Designing a minibinder against a UspA domain protein

The target is a UspA domain protein, a member of the universal stress protein family.

Target sequence: MGQHILVPVDGSPQSEAALEYVLDSYADAEVTILHVVDPASPFGYGDDENFDFESYQAEGKRRHERATELLEEYGELASERGVAFDTRLKTGKPAVEILEAADDEDVDLIVMGSRGRSGVGRVLFGSVAETVTRRATVPVTIFKQRDDEKR

The starting binder has 65 residues and meets the target with two helices.

Starting sequence: EPEPPFSEREGFMMYLALKALAQRLEAEGEDEDASIANKALAKVWERSTATIFHNEARRRRAQGQ

The two are predicted to dock like this:
Amino acid sequence: MGQHILVPVDGSPQSEAALEYVLDSYADAEVTILHVVDPASPFGYGDDENFDFESYQAEGKRRHERATELLEEYGELASERGVAFDTRLKTGKPAVEILEAADDEDVDLIVMGSRGRSGVGRVLFGSVAETVTRRATVPVTIFKQRDDEKR
Amino acid sequence: EPEPPFSEREGFMMYLALKALAQRLEAEGEDEDASIANKALAKVWERSTATIFHNEARRRRAQGQ
Repeated sequence: MGQHILVPVDGSPQSEAALEYVLDSYADAEVTILHVVDPASPFGYGDDENFDFESYQAEGKRRHERATELLEEYGELASERGVAFDTRLKTGKPAVEILEAADDEDVDLIVMGSRGRSGVGRVLFGSVAETVTRRATVPVTIFKQRDDEKR
Repeated sequence: EPEPPFSEREGFMMYLALKALAQRLEAEGEDEDASIANKALAKVWERSTATIFHNEARRRRAQGQ
């Protein structure tokens, strides 16, 4: 019997590597590929003091389009490998939505990158990975891409 | 095609209000209420995004058909 594995993705190299690891290592798994949009997250071109309606419309479209493209690309990757998969888009605080999705889907395992994309530079252990590891009721694998793989 | 529950501008105003409330509650250490505010913010954001795309689809049909 294959496992049901939740793989949160955000388009970072670490999240992509985590997904590829699962697809290559768990051929019999059912994989849920999850992306979370955090509407409170900084938008990346200016602070909240200059955020107007036009910027709100543009960021809404940009984030939706990016999320759609990301999930389509990763879904194609899973399909090419013949792995059973589902894609999910959630809105909210990433750690909360990941934990809720794990419970809602009754997953056996969460596999995620050690770092993700943030509005403030990257850290070795993102706060999302830390929170998920601490609060999950199922095993969590934190995938860390080796630095020498880029040579 | 269902009509959006609020206009794009209404969604923006609700977003601003809920984001400010969530930030204030977080700063005050009101974790339970902050969680509720962030859930509400997420709902408004999702509906706002749907409203944006619904209105664009309507405009495209009126122009490109």

The target's site includes a helix bearing Phe53, Tyr56, Gln57, Gly60, Lys61 and His64, and loops bearing Pro39, Ala40, Phe43, Asp48 and Phe51. Nearby lie Thr91, Lys93, Glu97 and Glu100. All structures here are computed, and effects on binding are inferred from those models rather than measured. Each mutant is compared with the parent sequence, the best design up to that point.

What does L41I+A42P+E56L do in the binder's second helix? It is predicted to weaken binding. Binder position 41 loses the target's Pro39 and Ala40, and position 42 loses Thr91. Leu56 rests against the target's Lys61 and His64 but cannot form glutamate's salt bridge to the lysine. The pose shifts, pulling binder Tyr15 off the target's Pro39 and Tyr56. Proline may disturb the helix, though no mutation is isolated.

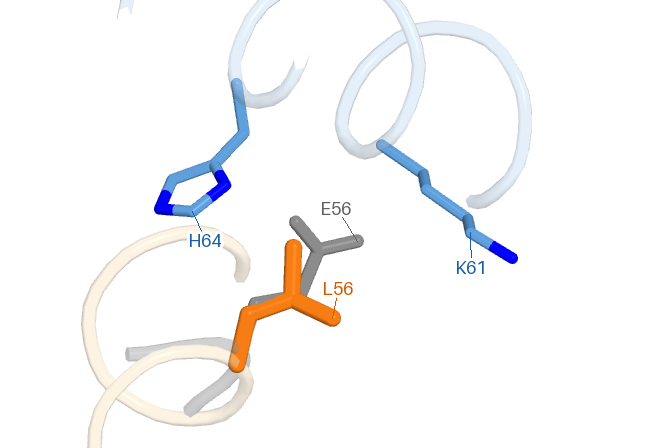
E56L near target Lys61 and His64, with the old binder laid onto the new pose, the old side chain gray, the new one orange and target residues blue. The close-ups each come from a single predicted structure, whose polar contacts are dashed; the text counts only contacts that most of the models share.

How does swapping aromatic residues with Y15F+F53Y play out? Predicted affinity is about the same. In the first helix, Phe15 gives up tyrosine's hydrogen bond to the backbone of target Pro39 but still lies against Pro39, Phe43, Phe51 and Tyr56. Binder Tyr53 keeps the target's His64 and loses Lys61. The hydroxyl at position 15 seems dispensable in this pairing, and the parent sequence stays.

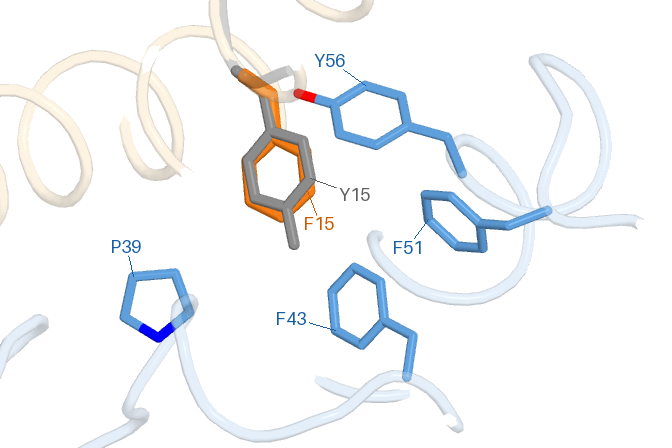
Y15F with target Pro39, Phe43, Phe51 and Tyr56.

And Y15L on its own? Predicted affinity falls. Of tyrosine's target partners, leucine reaches only Tyr56, and the binder's Trp45 and Ser48 lose their packing against that same residue. Since phenylalanine kept the packing, an aromatic ring is probably needed to span this hydrophobic patch.

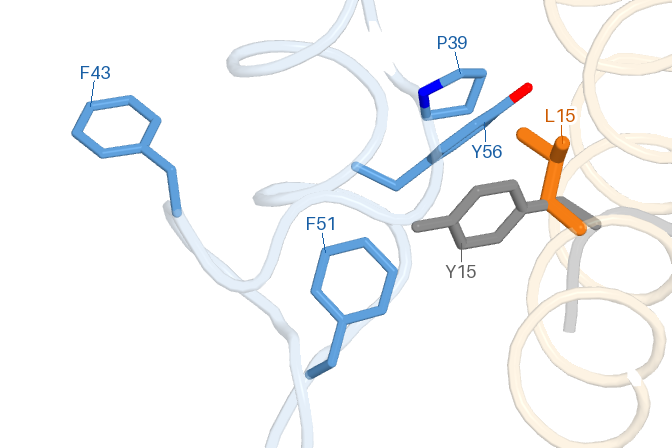
Y15L with target Pro39, Phe43, Phe51 and Tyr56.

What comes of Q23F+T49I? The pair is predicted to strengthen binding and enters the parent sequence. Binder position 23 has no lasting target contact before or after. Ile49 keeps threonine's contact with the target's His64 and adds Gly60. Glycine leaves room on a helix surface that a larger nonpolar group can fill, a plausible reason for the gain, although Phe23 may contribute.

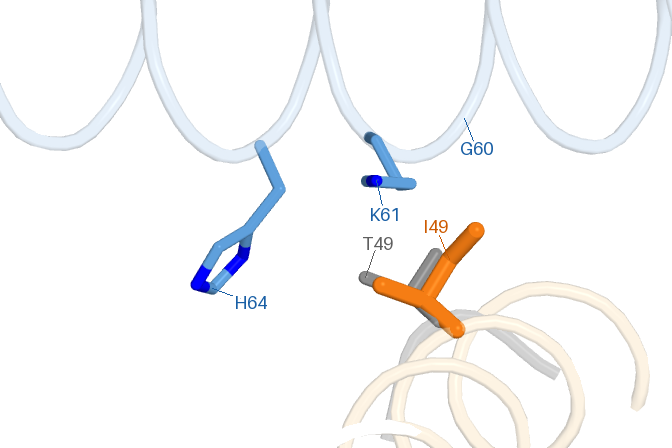
T49I with target Gly60, Lys61 and His64.

What if three side chains shrink, in F12G+E46D+E56N? Binding is predicted to weaken. Binder Phe12 covered the target's Phe51, Asp52, Phe53 and Tyr56, whereas glycine only grazes the latter two. Binder Asp46 preserves the hydrogen bond to target Thr91, but neutral Asn56 gives up the salt bridge to target Lys61. The lost ring and the lost charge could both matter.

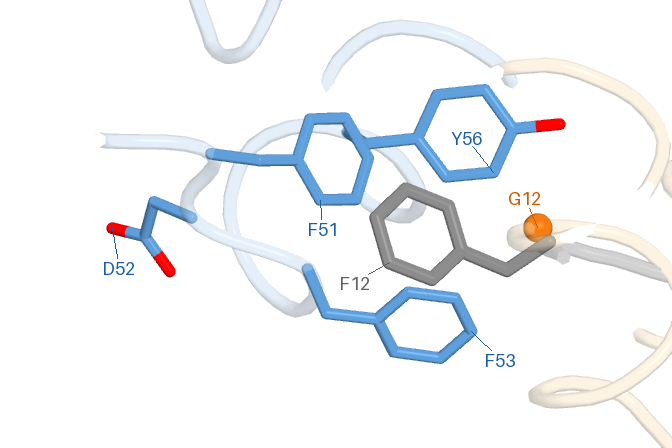
F12G with target Phe51, Asp52, Phe53 and Tyr56.

Does G64Q, in the binder's tail, make a difference? Predicted affinity hardly moves. Neither residue makes a lasting contact with the target, and the mutation is not kept.

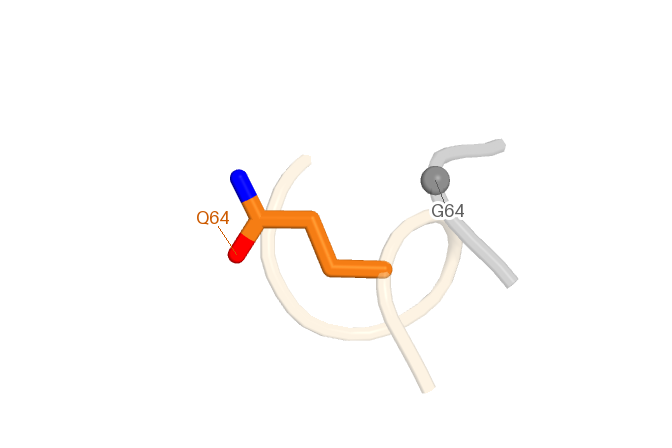
G64Q, with no target residue close enough to be drawn.

Where does F12Y+A20G+N38F lead? Predicted affinity rises, and this mutant becomes the parent sequence. Binder Tyr12 stays against the target's Asp52, Phe53 and Tyr56, and now meets Phe51 through a hydrogen bond to its backbone. Binder Phe38 retains asparagine's contact with target Lys93 and adds Ala40, which binder Phe23 now also reaches. Position 20 remains out of contact. The new hydrogen bond and the cover over Ala40 are both plausible contributors, but their shares are unknown.

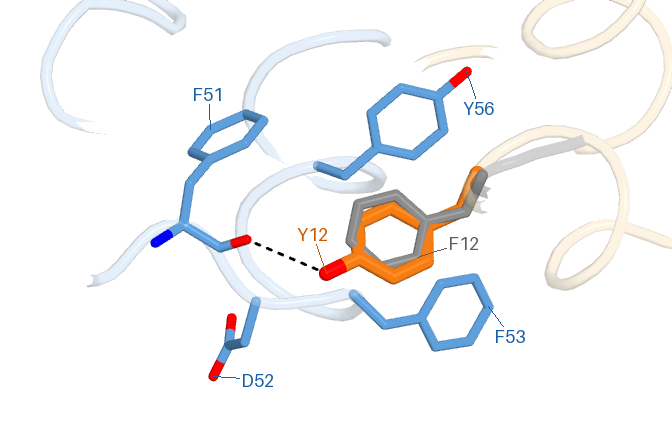
F12Y with target Phe51, Asp52, Phe53 and Tyr56.

What happens with Y12D? Predicted affinity falls sharply. Aspartate touches the target's Phe53 and hydrogen bonds to Gln57, but loses Phe51, Asp52 and Tyr56. Binder Glu8 also loses its own hydrogen bond to Gln57. A short, charged side chain is presumably a poor substitute for a ring among these aromatic residues.

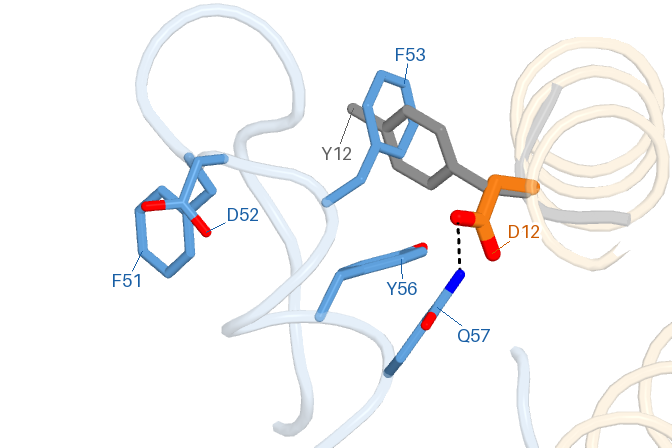
Y12D with target Phe51, Asp52, Phe53, Tyr56 and Gln57.

What about the neighboring position, with M13V? Predicted binding is essentially unchanged. Neither methionine nor valine steadily engages the target, so the parent sequence stands.

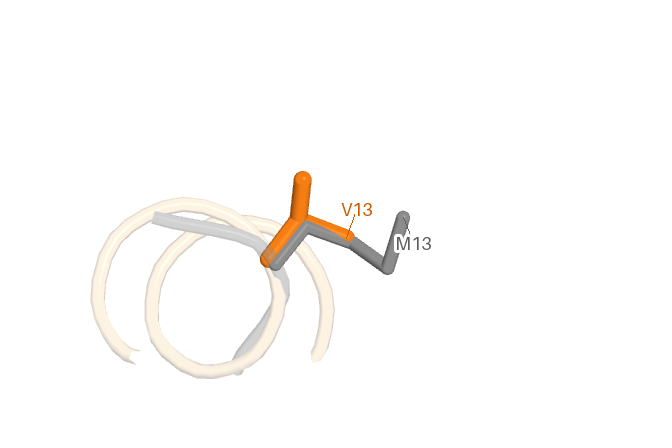
M13V, with no target residue close enough to be drawn.

How does the charge reversal K19E fare? It is predicted to weaken binding greatly, and the binder can no longer be placed with confidence. In the parent sequence, Lys19 lies against the target's Ala40 and Tyr45, and in the starting design it formed a salt bridge with target Asp48. Repulsion from that aspartate is a reasonable guess, though the uncertain pose cannot confirm it.

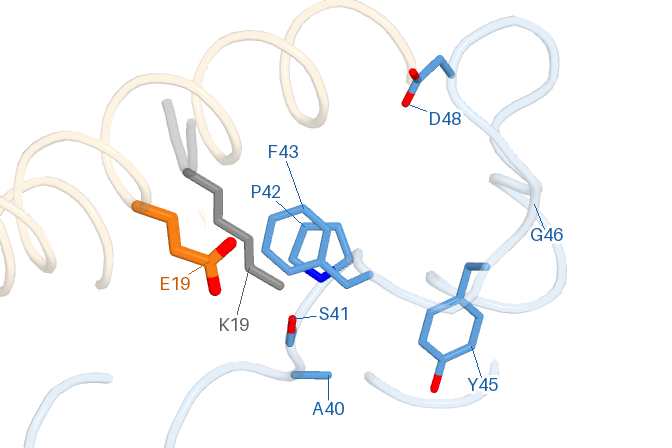
K19E with target Ala40, Ser41, Pro42, Phe43, Tyr45, Gly46 and Asp48.

What does S35H+T51V bring? There is little change in predicted affinity, and neither mutation is kept. Binder His35 brushes the target's Val96 and Glu100, where serine had no lasting contact, and binder position 51 stays out of contact. So light a touch apparently adds little.

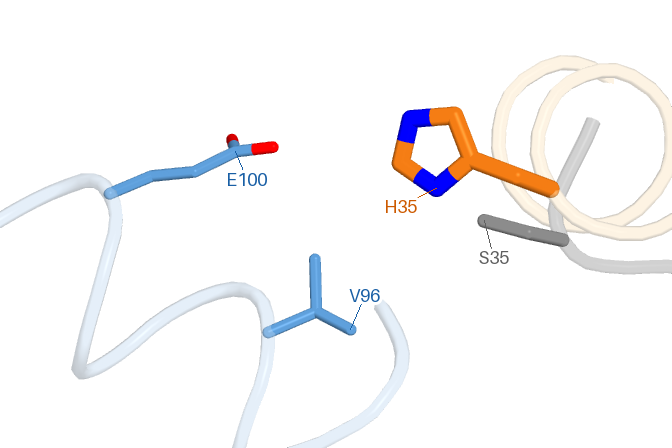
S35H with target Val96 and Glu100.

How does R9V+F23W+E46Q compare? This mutant is predicted to weaken binding. Each binder position keeps its target partner: Val9 meets Phe53, Trp23 meets Ala40, and Gln46 still hydrogen bonds to Thr91. The contacts do not explain the decline.

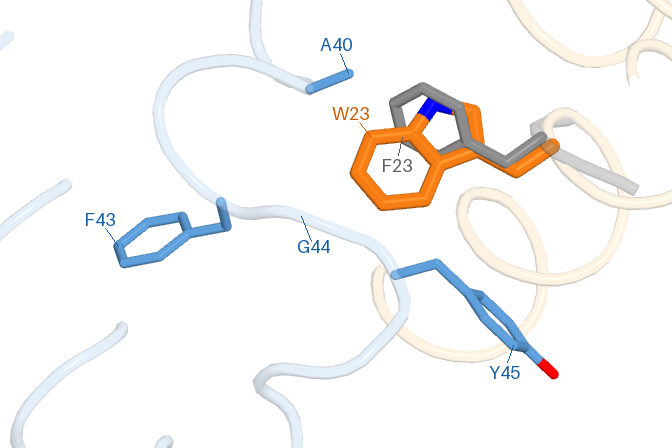
F23W with target Ala40, Phe43, Gly44 and Tyr45.

What follows from Y12V+I49H? A large drop in predicted affinity. Binder Val12 touches the target's Phe51, Phe53 and Tyr56 but loses Asp52 and the backbone hydrogen bond. Binder His49 leaves target His64 for Tyr56 and Gln57, keeping Gly60 and hydrogen bonding to the Tyr56 backbone. The binder's Glu8 and Glu56 also lose their polar links to the target's Gln57 and Lys61. Either mutation could be responsible, though every mutant lacking a ring at position 12 has fared worse.

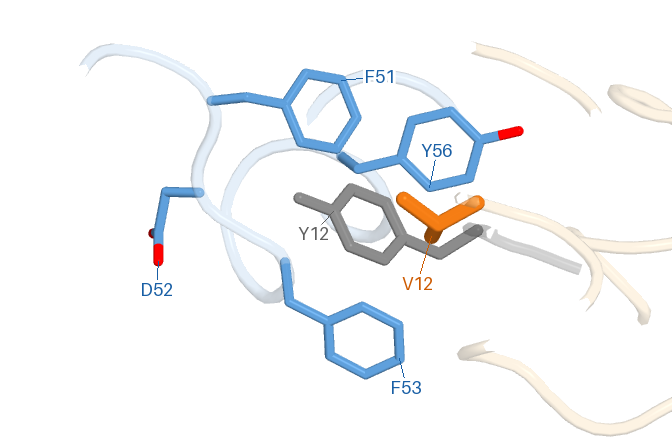
Y12V with target Phe51, Asp52, Phe53 and Tyr56.

What do the leucines of F38L+I49L do? They are predicted to weaken binding substantially. Binder Leu38 keeps the target's Lys93 but loses Ala40, as does binder Phe23. Leu49 touches the same target residues as isoleucine, Gly60 and His64. Uncovering Ala40 is the visible change and may explain the loss, but leucine's different branching at position 49 could matter too.

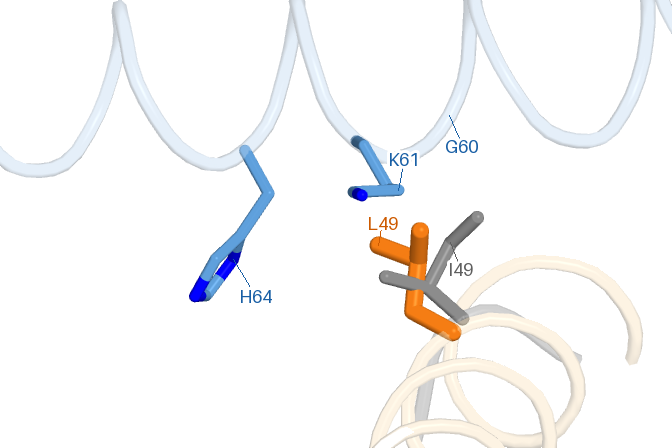
I49L with target Gly60, Lys61 and His64.

What is the effect of R9M+Y15F+F23W? Predicted affinity falls steeply, with no reliable placement of the binder. In the parent sequence, Arg9 meets the target's Phe53, Phe23 meets Ala40, and Tyr15 hydrogen bonds to the Pro39 backbone amid Pro39, Phe51 and Tyr56. Y15F was tolerated in an earlier setting, while both mutants that replace Arg9 and introduce Trp23 do worse. That casts suspicion on those positions without separating them.

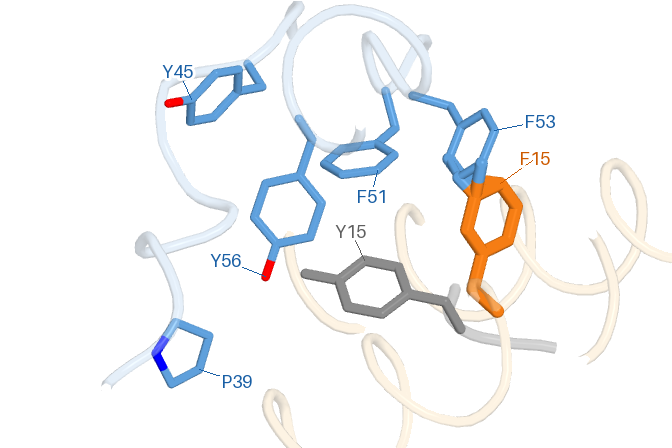
Y15F with target Pro39, Tyr45, Phe51, Phe53 and Tyr56.

And A27S+F53Y+G64Q? Binding is predicted to be much weaker, and again the pose is uncertain. Of these binder positions, only Phe53 engaged the target, at Lys61 and His64. F53Y and G64Q each appeared in neutral mutants of earlier parent sequences, and A27S is never tested alone, so the cause remains open.

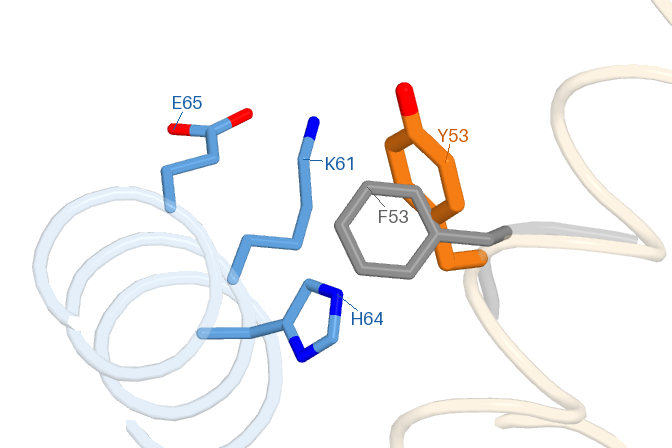
F53Y with target Lys61, His64 and Glu65, the mutant laid onto the earlier design's pose.

What happens when S48G removes a side chain? Predicted affinity rises, and the mutation joins the parent sequence. Binder Ser48 lay against the target's Tyr56 and hydrogen bonded to it, while glycine scarcely touches it. The contacts do not account for the gain. Perhaps the tyrosine sits more comfortably with extra room, but in any case a modelled hydrogen bond need not be an asset.

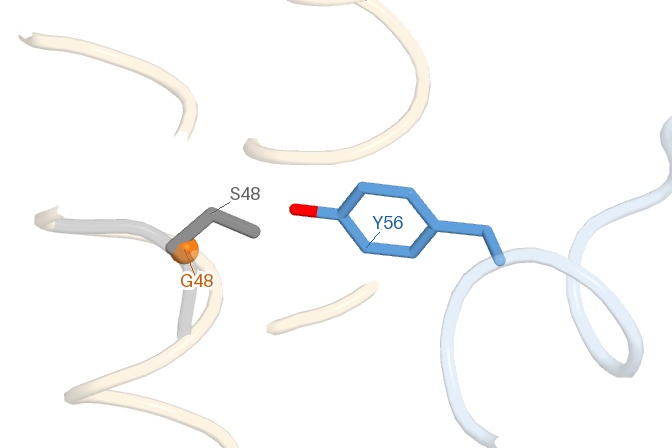
S48G with target Tyr56.

Does E56D change anything? Predicted affinity holds about level, and the parent sequence stays. Binder Asp56 keeps the salt bridge to target Lys61, suggesting that charge matters more than length here.

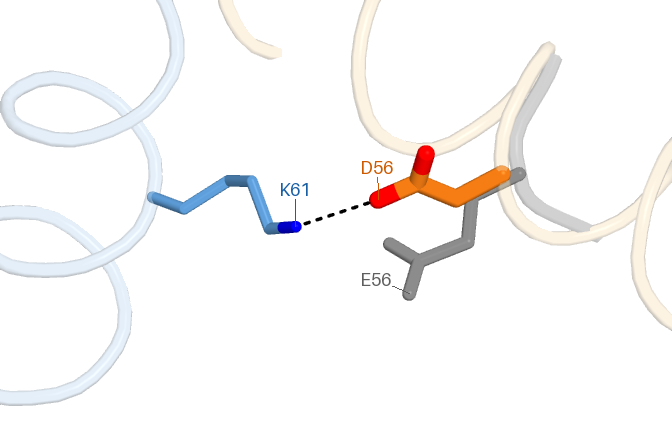
E56D with target Lys61.

The best design carries F12Y+A20G+Q23F+N38F+S48G+T49I. Its modelled interface is confident, and its predicted binding is far stronger than that of the starting design.

Final sequence: EPEPPFSEREGYMMYLALKGLAFRLEAEGEDEDASIAFKALAKVWERGIATIFHNEARRRRAQGQ

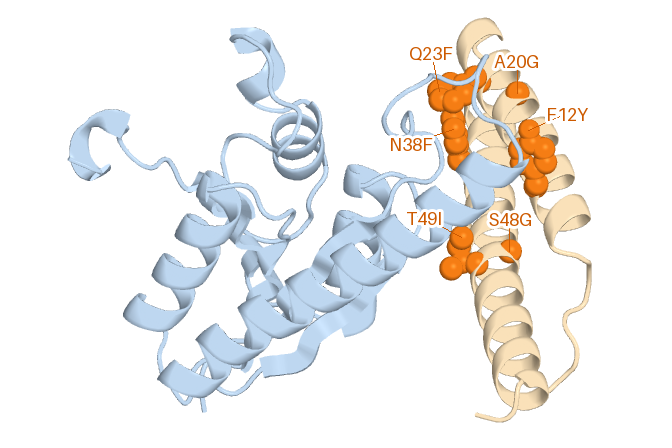
The whole final complex, with the target pale blue, the binder pale orange and side chains that differ from the start as orange spheres.

What, then, does this target want from a binder? The predictions favor aromatic rings at binder positions 12 and 15, against the target's Pro39, Phe51, Phe53 and Tyr56, with tyrosines that can also hydrogen bond to loop backbone. They favor phenylalanines at binder positions 23 and 38 over target Ala40, and isoleucine at 49 against target Gly60 and His64, though these were only tested alongside other mutations. Beside target Tyr56, glycine is preferred to serine at binder position 48.

Among charges, the models favor lysine at binder position 19 near target Asp48, and either acidic residue at 56 facing target Lys61. Binder Trp45, spanning the target's Pro39, Tyr56, Gly60 and Thr91, and binder Lys39, paired with Glu97 and Glu100, are part of the modelled interface but were never varied. The predictions argue against nonaromatic residues at binder positions 12 and 15 and an acid at 19. Less certainly, they discourage proline at 42, tryptophan at 23 and replacing Arg9.